Designing a minibinder against a cupredoxin domain-containing protein

Target sequence: MNGMTKHLTLAVMALILAASSAFADEIGVYNLTMSKEKFLPERIEIPAETKVSIMIDNQGDATEKLNFLVNHERVLPGGKATRLFIGPLEPGEYKFVGIYHPERSFIIIAK

Starting binder sequence: SKDRPYNYFFDLPEEVQQLSDKDIDKVREQLMEKAREKGDNKAHTFTATVDGKEYEGTIMRMKRSGENQ

Structure prediction before any mutation:
């Protein structure tokens, strides 16, 4: 093992560790707002195969509900933020629709 | 079968949501383990323990590629 090889190896390890630390330390919280008319944004990209949370800020005064789990509703109280916990998910699109206002929907894109 | 990935969804009570992100992940990992032991794809409520305190959480897992079981 010569001096040049040691320096190159250390530099590569440092870069890999820094990148790995950044990914490991940044557990995604993904933000939506809900107005009377719609969710913003209507499409959110998250990493596939990763536990994440989605923060939904209901900016109106009216309560909404999502059919979040099979036969389970998730309430979105007016004027409050609500966390959804999802993942790991396979790559794909996952649509969520308001129960009271089906014209309000958003899509989670796992990729 | 154990190598096939699943899709996971959670409904966690407020007291769990107030934990640190690291402790929330401990809860989610324990719920995932219990869902694997249960072996179906239905919603279940289980307990998880963090620092000697028990928490409840609801989990559903779904087999990927459109399989339902």
């Amino acid at each position: 093992m010569n001096g040049m090889t040691k320096h190159l190896t250390l530099a590569v390890m440092a870069l890999i560790l820094a990148a790995s630390s950044a990914f490991a330390d940044e557990i995604g919280v993904y933000n939506l707002t809900m107005s009377k008319e719609k969710f913003l944004p209507e499409r959110i990209e998250i990493p596939a195969e990763t536990k994440v949370s989605i923060m939904i800020d209901n900016q109106g005064d009216a309560t909404e509900k999502l059919n979040f789990l099979v036969n389970h509703e998730r309430v979105l109280p007016g004027g409050k933020a609500t966390r959804l916990f999802i993942g790991p998910l396979e790559p794909g699109e996952y649509k969520f629709v308001g129960i009271y206002h089906p014209e309000r929907s958003f899509i989670i894109i796992a990729k | 079968s154990k190598d096939r990935p699943y899709n996971y969804f959670f409904d966690l009570p407020e007291e769990v949501q107030q934990l640190s992100d690291k402790d929330i992940d401990k809860v989610r990992e324990q719920l995932m383990e219990k869902a694997r032991e249960k072996g179906d794809n239905k919603a279940h409520t289980f307990t998880a323990t963090v620092d000697g305190k028990e928490y409840e959480g609801t989990i559903m897992r779904m087999k990927r590629s459109g399989e339902n079981q």

The target is a cupredoxin domain-containing protein from Rhodospirillales, possibly just one domain of it, and the binder is a 69-residue miniprotein. Every structure and outcome here is a computed prediction, and nothing has been measured in an assay.

The site centres on the target strand running from F85 to P88. The binder's first strand pairs with it through the backbones of Y8 and F10, while the binder's F9 rests against target L69, I86 and L89. Two binder helices cover target F85, and charged target residues E49, K51, R74 and R83 ring the site. Each design below alters the current lead, initially the starting binder, and is compared with it. Substituted positions are always the binder's.

What happens with F to N at position 10, in the first strand, and R to K at position 64, in a loop? The design scores level with the current lead, which stays. N10 keeps both the backbone pairing and the packing with target F85, so an aromatic ring appears optional here. K64 still touches target E90 but loses the salt bridge to E49.

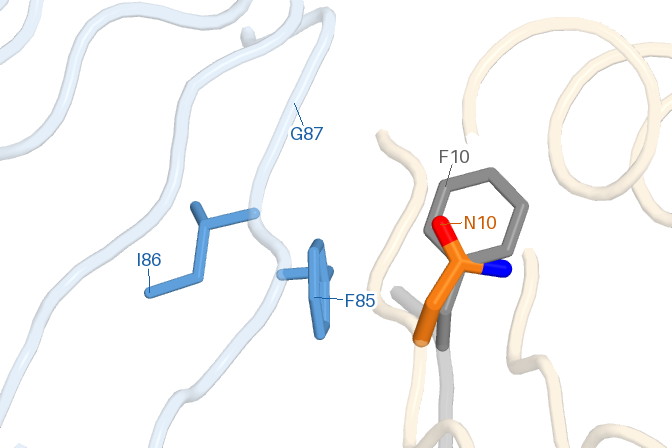
F to N at position 10 beside target F85, I86 and G87, with the old side chain gray, the new one orange and target residues blue. Each close-up shows one of several predicted models, with close polar atoms joined by dashes; the text goes by what most predictions agree on, which may be fewer bonds.

How do L to Q at position 12, in the loop after that strand, and R to E at position 64 fare? They score far below the current lead, and the binder has no reliable placement. L12 had covered target F85, and R64 had paired with target E49. A polar group against the ring could be costly, as could an acid near target E49 and E90, but the two effects cannot be separated.

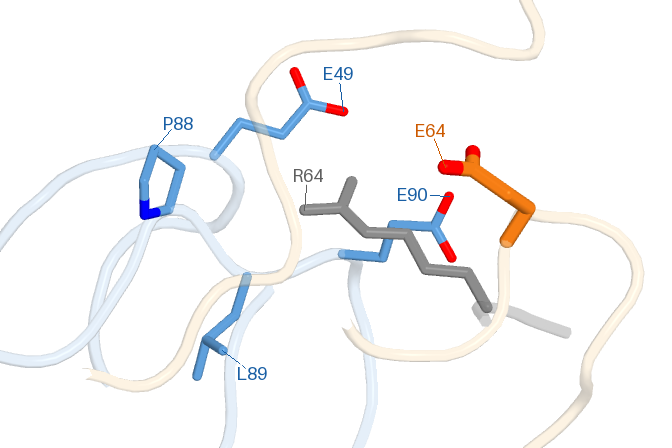
R to E at position 64, with target E49, P88, L89 and E90.

What about D to W at position 11, in the first strand? The score hardly moves, and the lead is unchanged. The salt bridge to target R74 gives way to packing against H72 and R74 and a hydrogen bond to the E73 backbone. The broad ring plausibly recovers what the charge pair had supplied.

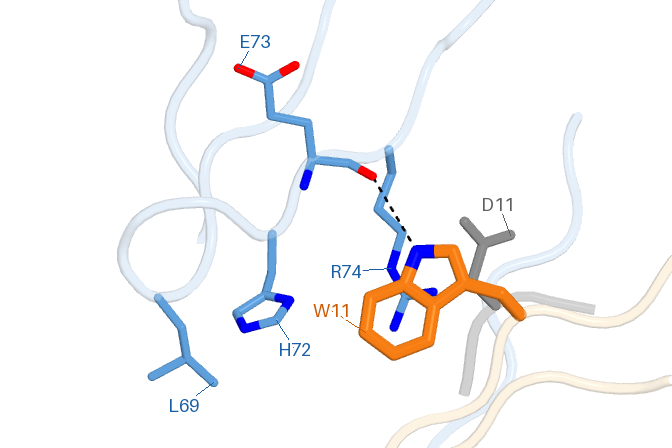
D to W at position 11, with target L69, H72, E73 and R74.

In the second helix, what follows from I to L at position 24 and D to G at position 25? This design falls far below the current lead. L24 still lies against target F85, but G25 gives up the contact with target K51. Glycine also tends to destabilize helices, which may contribute, though neither substitution is tested alone.

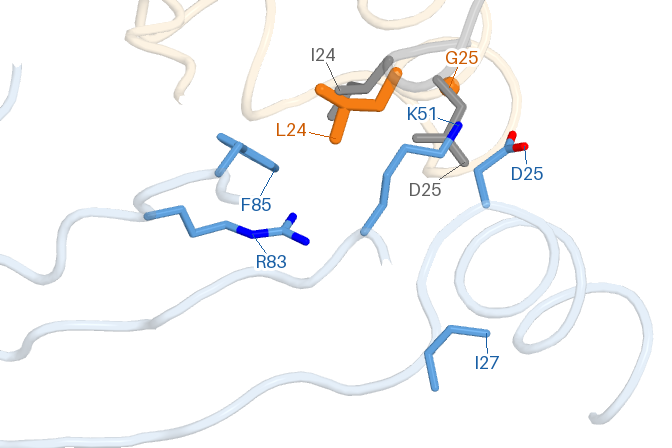
I to L at position 24 and D to G at position 25, with target D25, I27, K51, R83 and F85.

What does F to R at position 9, in the first strand, do? It scores far below the current lead. F9 had nestled against target L69, I86 and L89, whereas R9 finds no lasting partner. The binder shifts, and its salt bridges to target E49, R74 and R83 disappear. A charged side chain seems poorly suited to this hydrophobic patch.

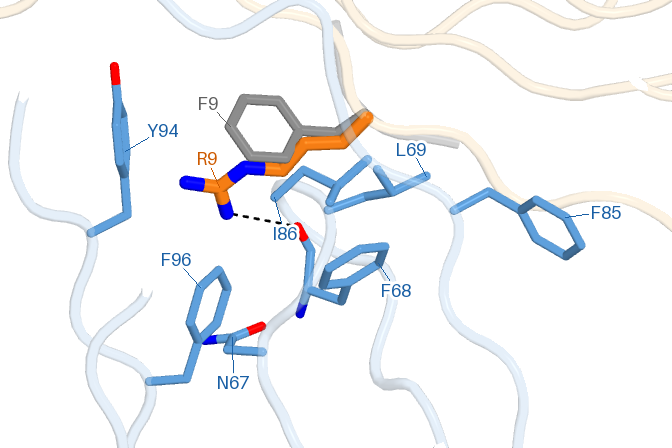
F to R at position 9, with target residues including F68, L69, I86 and F96.

How does Q to Y at position 17, in the first helix, compare? The score lands far below the current lead's. Like Q17, the tyrosine touches target F85, and it adds packing on R83 and hydrogen bonds to R74 and the R83 backbone. The binder's D21 loses its salt bridge to target R83. The ring may crowd this edge, but the contacts do not clearly account for so large a drop.

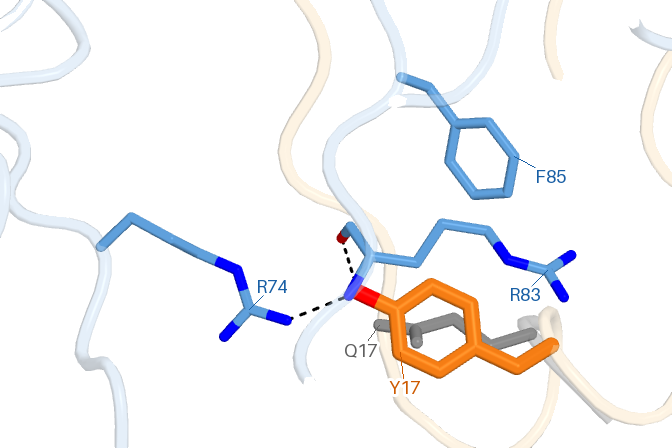
Q to Y at position 17, with target R74, R83 and F85.

What comes of D to K at position 3, near the binder's N terminus? It scores above the current lead and takes its place. Neither residue makes steady contact with the target. Elsewhere, binder M60 gains packing on target F68, while the salt bridge from binder D21 to target R83 is lost. The contacts leave the gain unexplained, though that bridge looks dispensable.

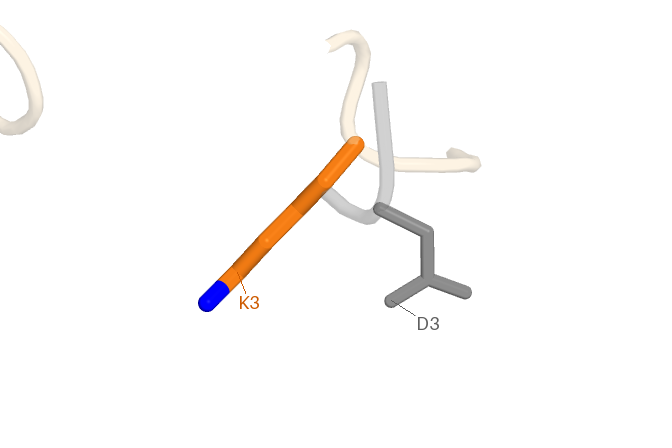
D to K at position 3, with the old binder laid onto the new pose and no target residue near enough to draw.

With K3 in place, how do F to L at position 9 and S to Y at loop position 65 perform? The pair scores below the current lead. L9 keeps target F68, L69 and I86 and reaches F96, but loses L89. Y65 leans on target E90 in place of the earlier backbone hydrogen bond. Leucine may fill the patch less well than phenylalanine, although either substitution could be responsible.

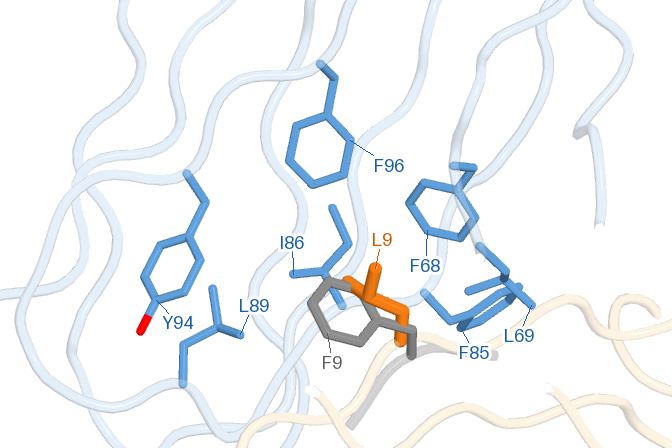
F to L at position 9, with target residues including F68, L69, I86, L89 and F96.

And F to H at position 9 together with L to E at position 12? The result is far below the current lead, with no dependable pose. Both substitutions put polar groups where hydrophobic ones had met the target, at the L69 and I86 patch and at F85. Either might leave a polar group shielded from water without a partner.

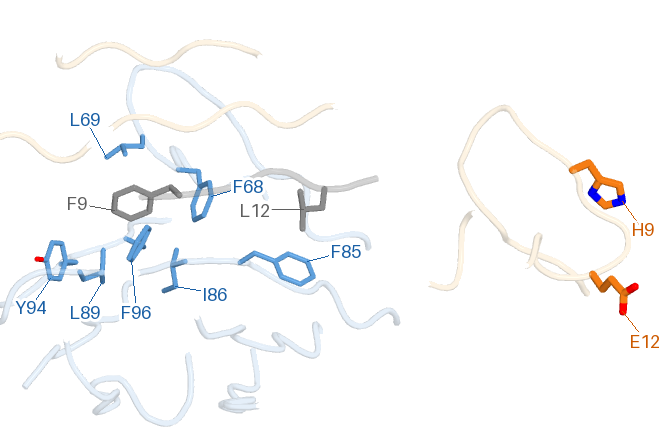
F to H at position 9 and L to E at position 12, laid onto the earlier design's pose, with target residues including L69, F85, I86 and L89.

What about L to M at position 12 and R to I at position 28, in the second helix? They score about even with the current lead and are not carried forward. M12 covers target F85 as leucine did, consistent with a preference for a hydrophobic side chain. I28 retains target K51 but gives up F85 and a hydrogen bond to the V52 backbone, with no evident net cost.

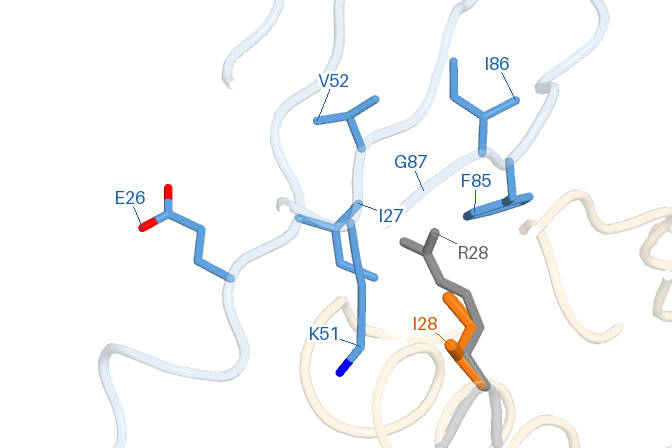
R to I at position 28, with target residues including K51, V52 and F85.

How does the binder take Y to M at position 6, in the first strand, with L to E at position 12? It scores far below the current lead, and its position on the target becomes uncertain. Y6 had only grazed target P88, while L12 had packed against F85. Every design with a polar residue at 12 has fared this way, which casts suspicion on E12 without isolating it.

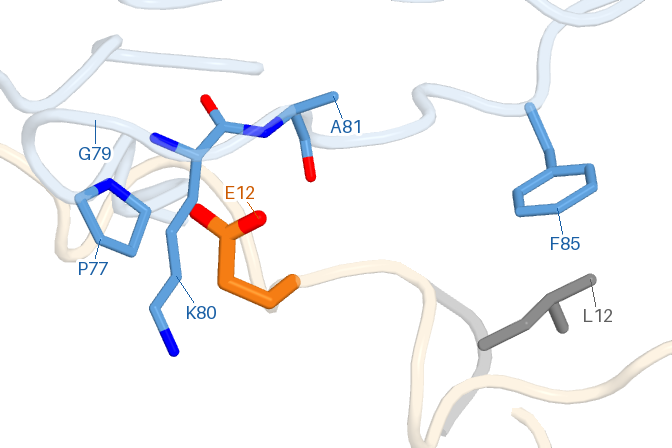
L to E at position 12, laid onto the earlier design's pose, with target P77, G79, K80, A81 and F85.

Along the same strand, what do Y to M at position 8 and F to L at position 10 bring? The design ends up far below the current lead. Backbone pairing survives at both positions and M8 still touches target P88, but L10 no longer packs against target F85. Since the tolerated N10 kept that packing, the contact may matter more than hydrophobicity, though M8 could share the blame.

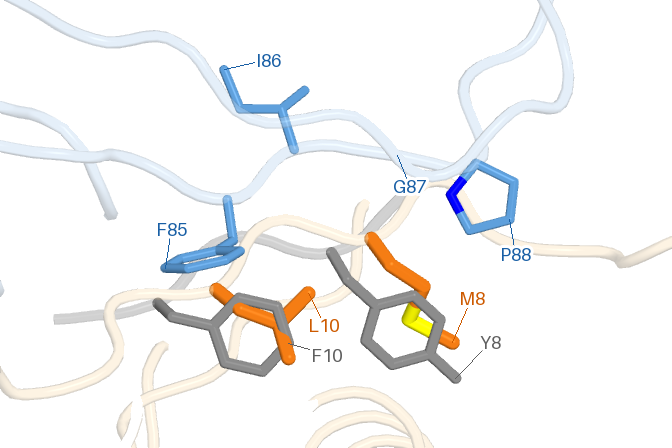
Y to M at position 8 and F to L at position 10, with target F85, I86, G87 and P88.

What is the effect of N to F at position 7, also in that strand? The score drops far below the current lead's, and no convincing pose emerges. N7 had packed against target L89 and Y94 and made hydrogen bonds to Y94 and the E90 backbone. Phenylalanine's side chain cannot form those bonds and is probably too bulky for the space.

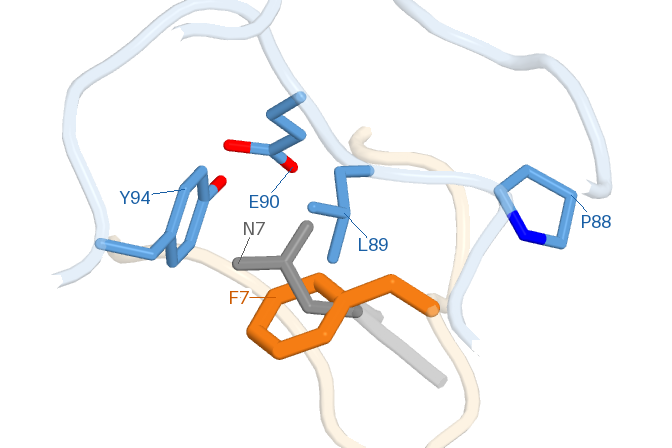
N to F at position 7, with target P88, L89, E90 and Y94.

What if F to L at position 9 is paired with D to V at position 25? This combination scores far below the current lead. L9 again loses target L89. V25 abandons the salt bridge to target K51 and instead touches the target's own D25 and I27. Both designs that remove this acid fare badly, suggesting it is useful, although each carries a second substitution.

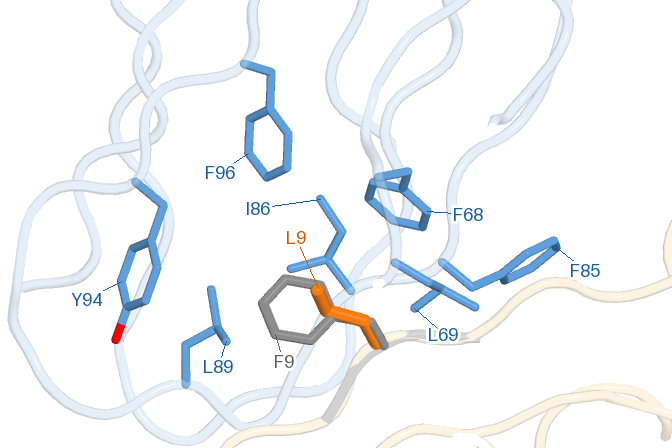
F to L at position 9, with target residues including F68, L69, I86 and L89.

Does E to R at position 37, in the second helix, change anything? It scores much the same as the current lead, which remains. Neither side chain holds a contact with the target, presumably why reversing the charge matters so little.

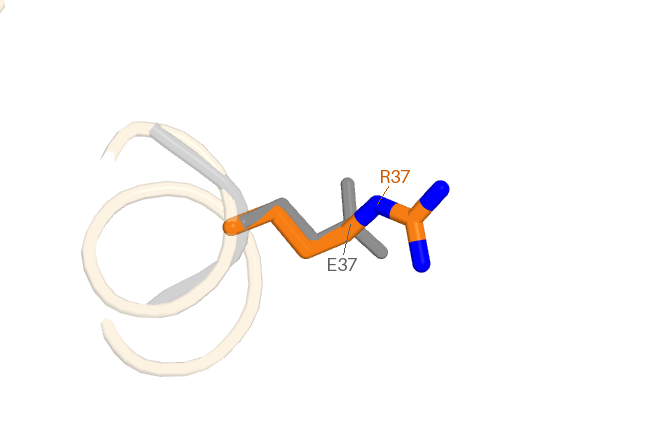
E to R at position 37, with the old binder laid onto the new pose and no target residue near enough to draw.

How do R to M at position 28 and N to S at loop position 41 compare? Together they score above the current lead, and both are carried forward. M28 keeps arginine's packing on target K51 and F85, without its hydrogen bond to the V52 backbone. It may help by removing a positive charge beside K51 while still reaching F85, which I28 did not. Position 41 makes no steady target contact either way, but S41 could still contribute.

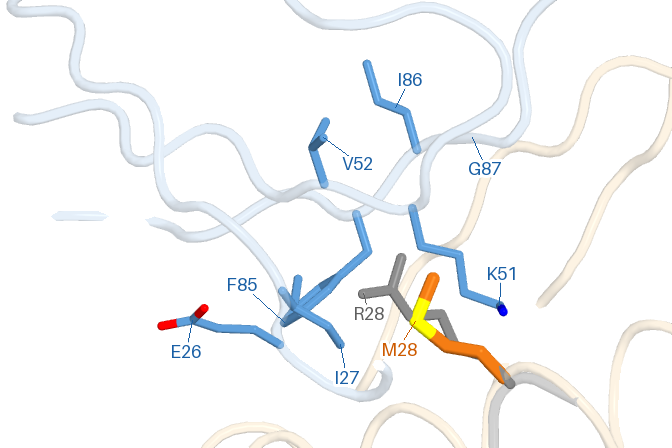
R to M at position 28, with target residues including K51, V52 and F85.

One helical turn along, what does E to Q at position 29 do? The design scores on a par with the current lead and is set aside. E29 had formed a salt bridge with target K51, which Q29 only brushes. That bridge seems expendable, perhaps because the binder's D25 also pairs with K51.

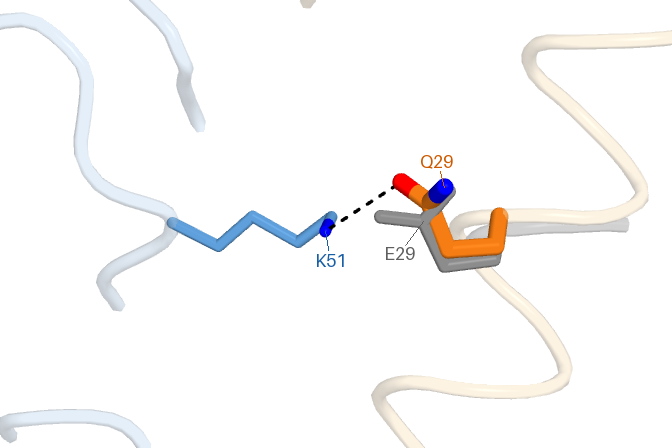
E to Q at position 29, with target K51.

What about F to I at position 10 with E to S at position 29? The score is far below the current lead's. I10 keeps the backbone pairing but, like L10, stops packing against target F85. S29 replaces the salt bridge to target K51 with a hydrogen bond. Because Q29 was tolerated, position 10 is the likelier cause.

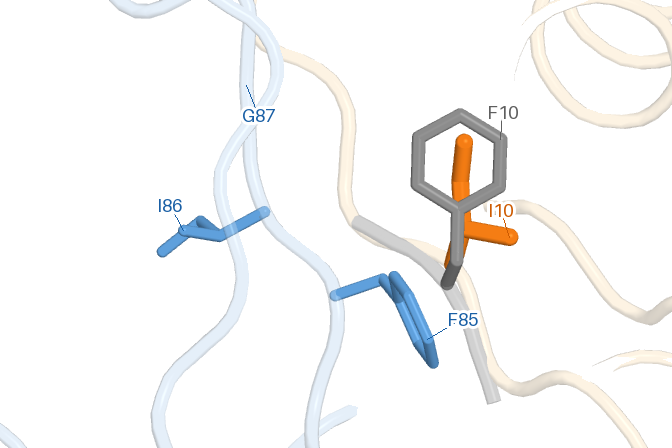
F to I at position 10, with target F85, I86 and G87.

How do R to D at loop position 4 and G to A at position 57, in the third strand, fare? They score above the current lead, and this design replaces it. Neither position contacts the target steadily, before or after, while binder M60 trades target V70 for H72. Alanine might steady the strand, but the contacts do not explain the gain or say which substitution provides it.

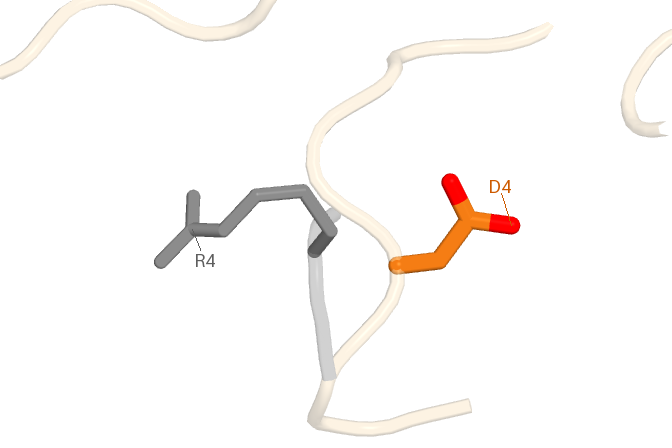
R to D at position 4, with no target residue near enough to draw.

That design is the best overall, scoring far above the start with a confidently predicted interface. It carries K3, D4, M28, S41 and A57, of which only M28 steadily touches the target.

Final binder sequence: SKKDPYNYFFDLPEEVQQLSDKDIDKVMEQLMEKAREKGDSKAHTFTATVDGKEYEATIMRMKRSGENQ

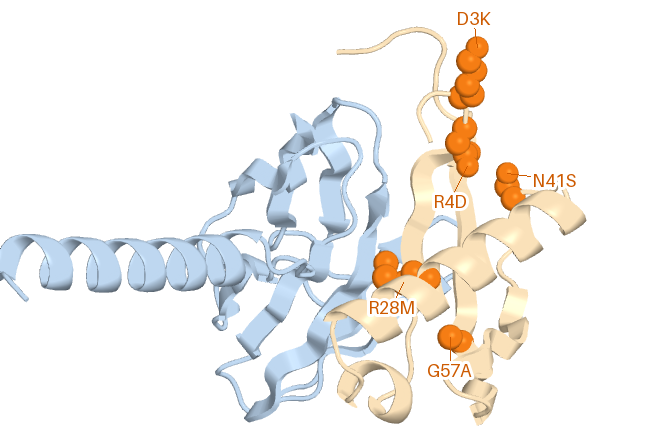
The whole final complex, with the target pale blue, the binder pale orange and side chains that differ from the start as orange spheres.

For this target, the predictions favor a binder strand whose backbone at positions 8 and 10 pairs with target F85, G87 and P88. On that strand they favor asparagine at 7, hydrogen bonding to target E90 and Y94, and phenylalanine at 9, against target F68, L69, I86 and L89. Target F85 appears to want close cover, from F or N at binder position 10 and hydrophobic residues at 12, 24 and 28. Beside target K51, the favored arrangement is an acid at binder position 25 and methionine at 28. There is more freedom at binder positions 11, 29 and 37, and either R or K serves at 64.

The clearest things to avoid, each computed as a single substitution, are phenylalanine at 7, arginine at 9 and tyrosine at 17. Paired substitutions also argue, less firmly, against L or H at 9, L or I at 10, polar residues at 12, loss of the acid at 25 and an acid at 64.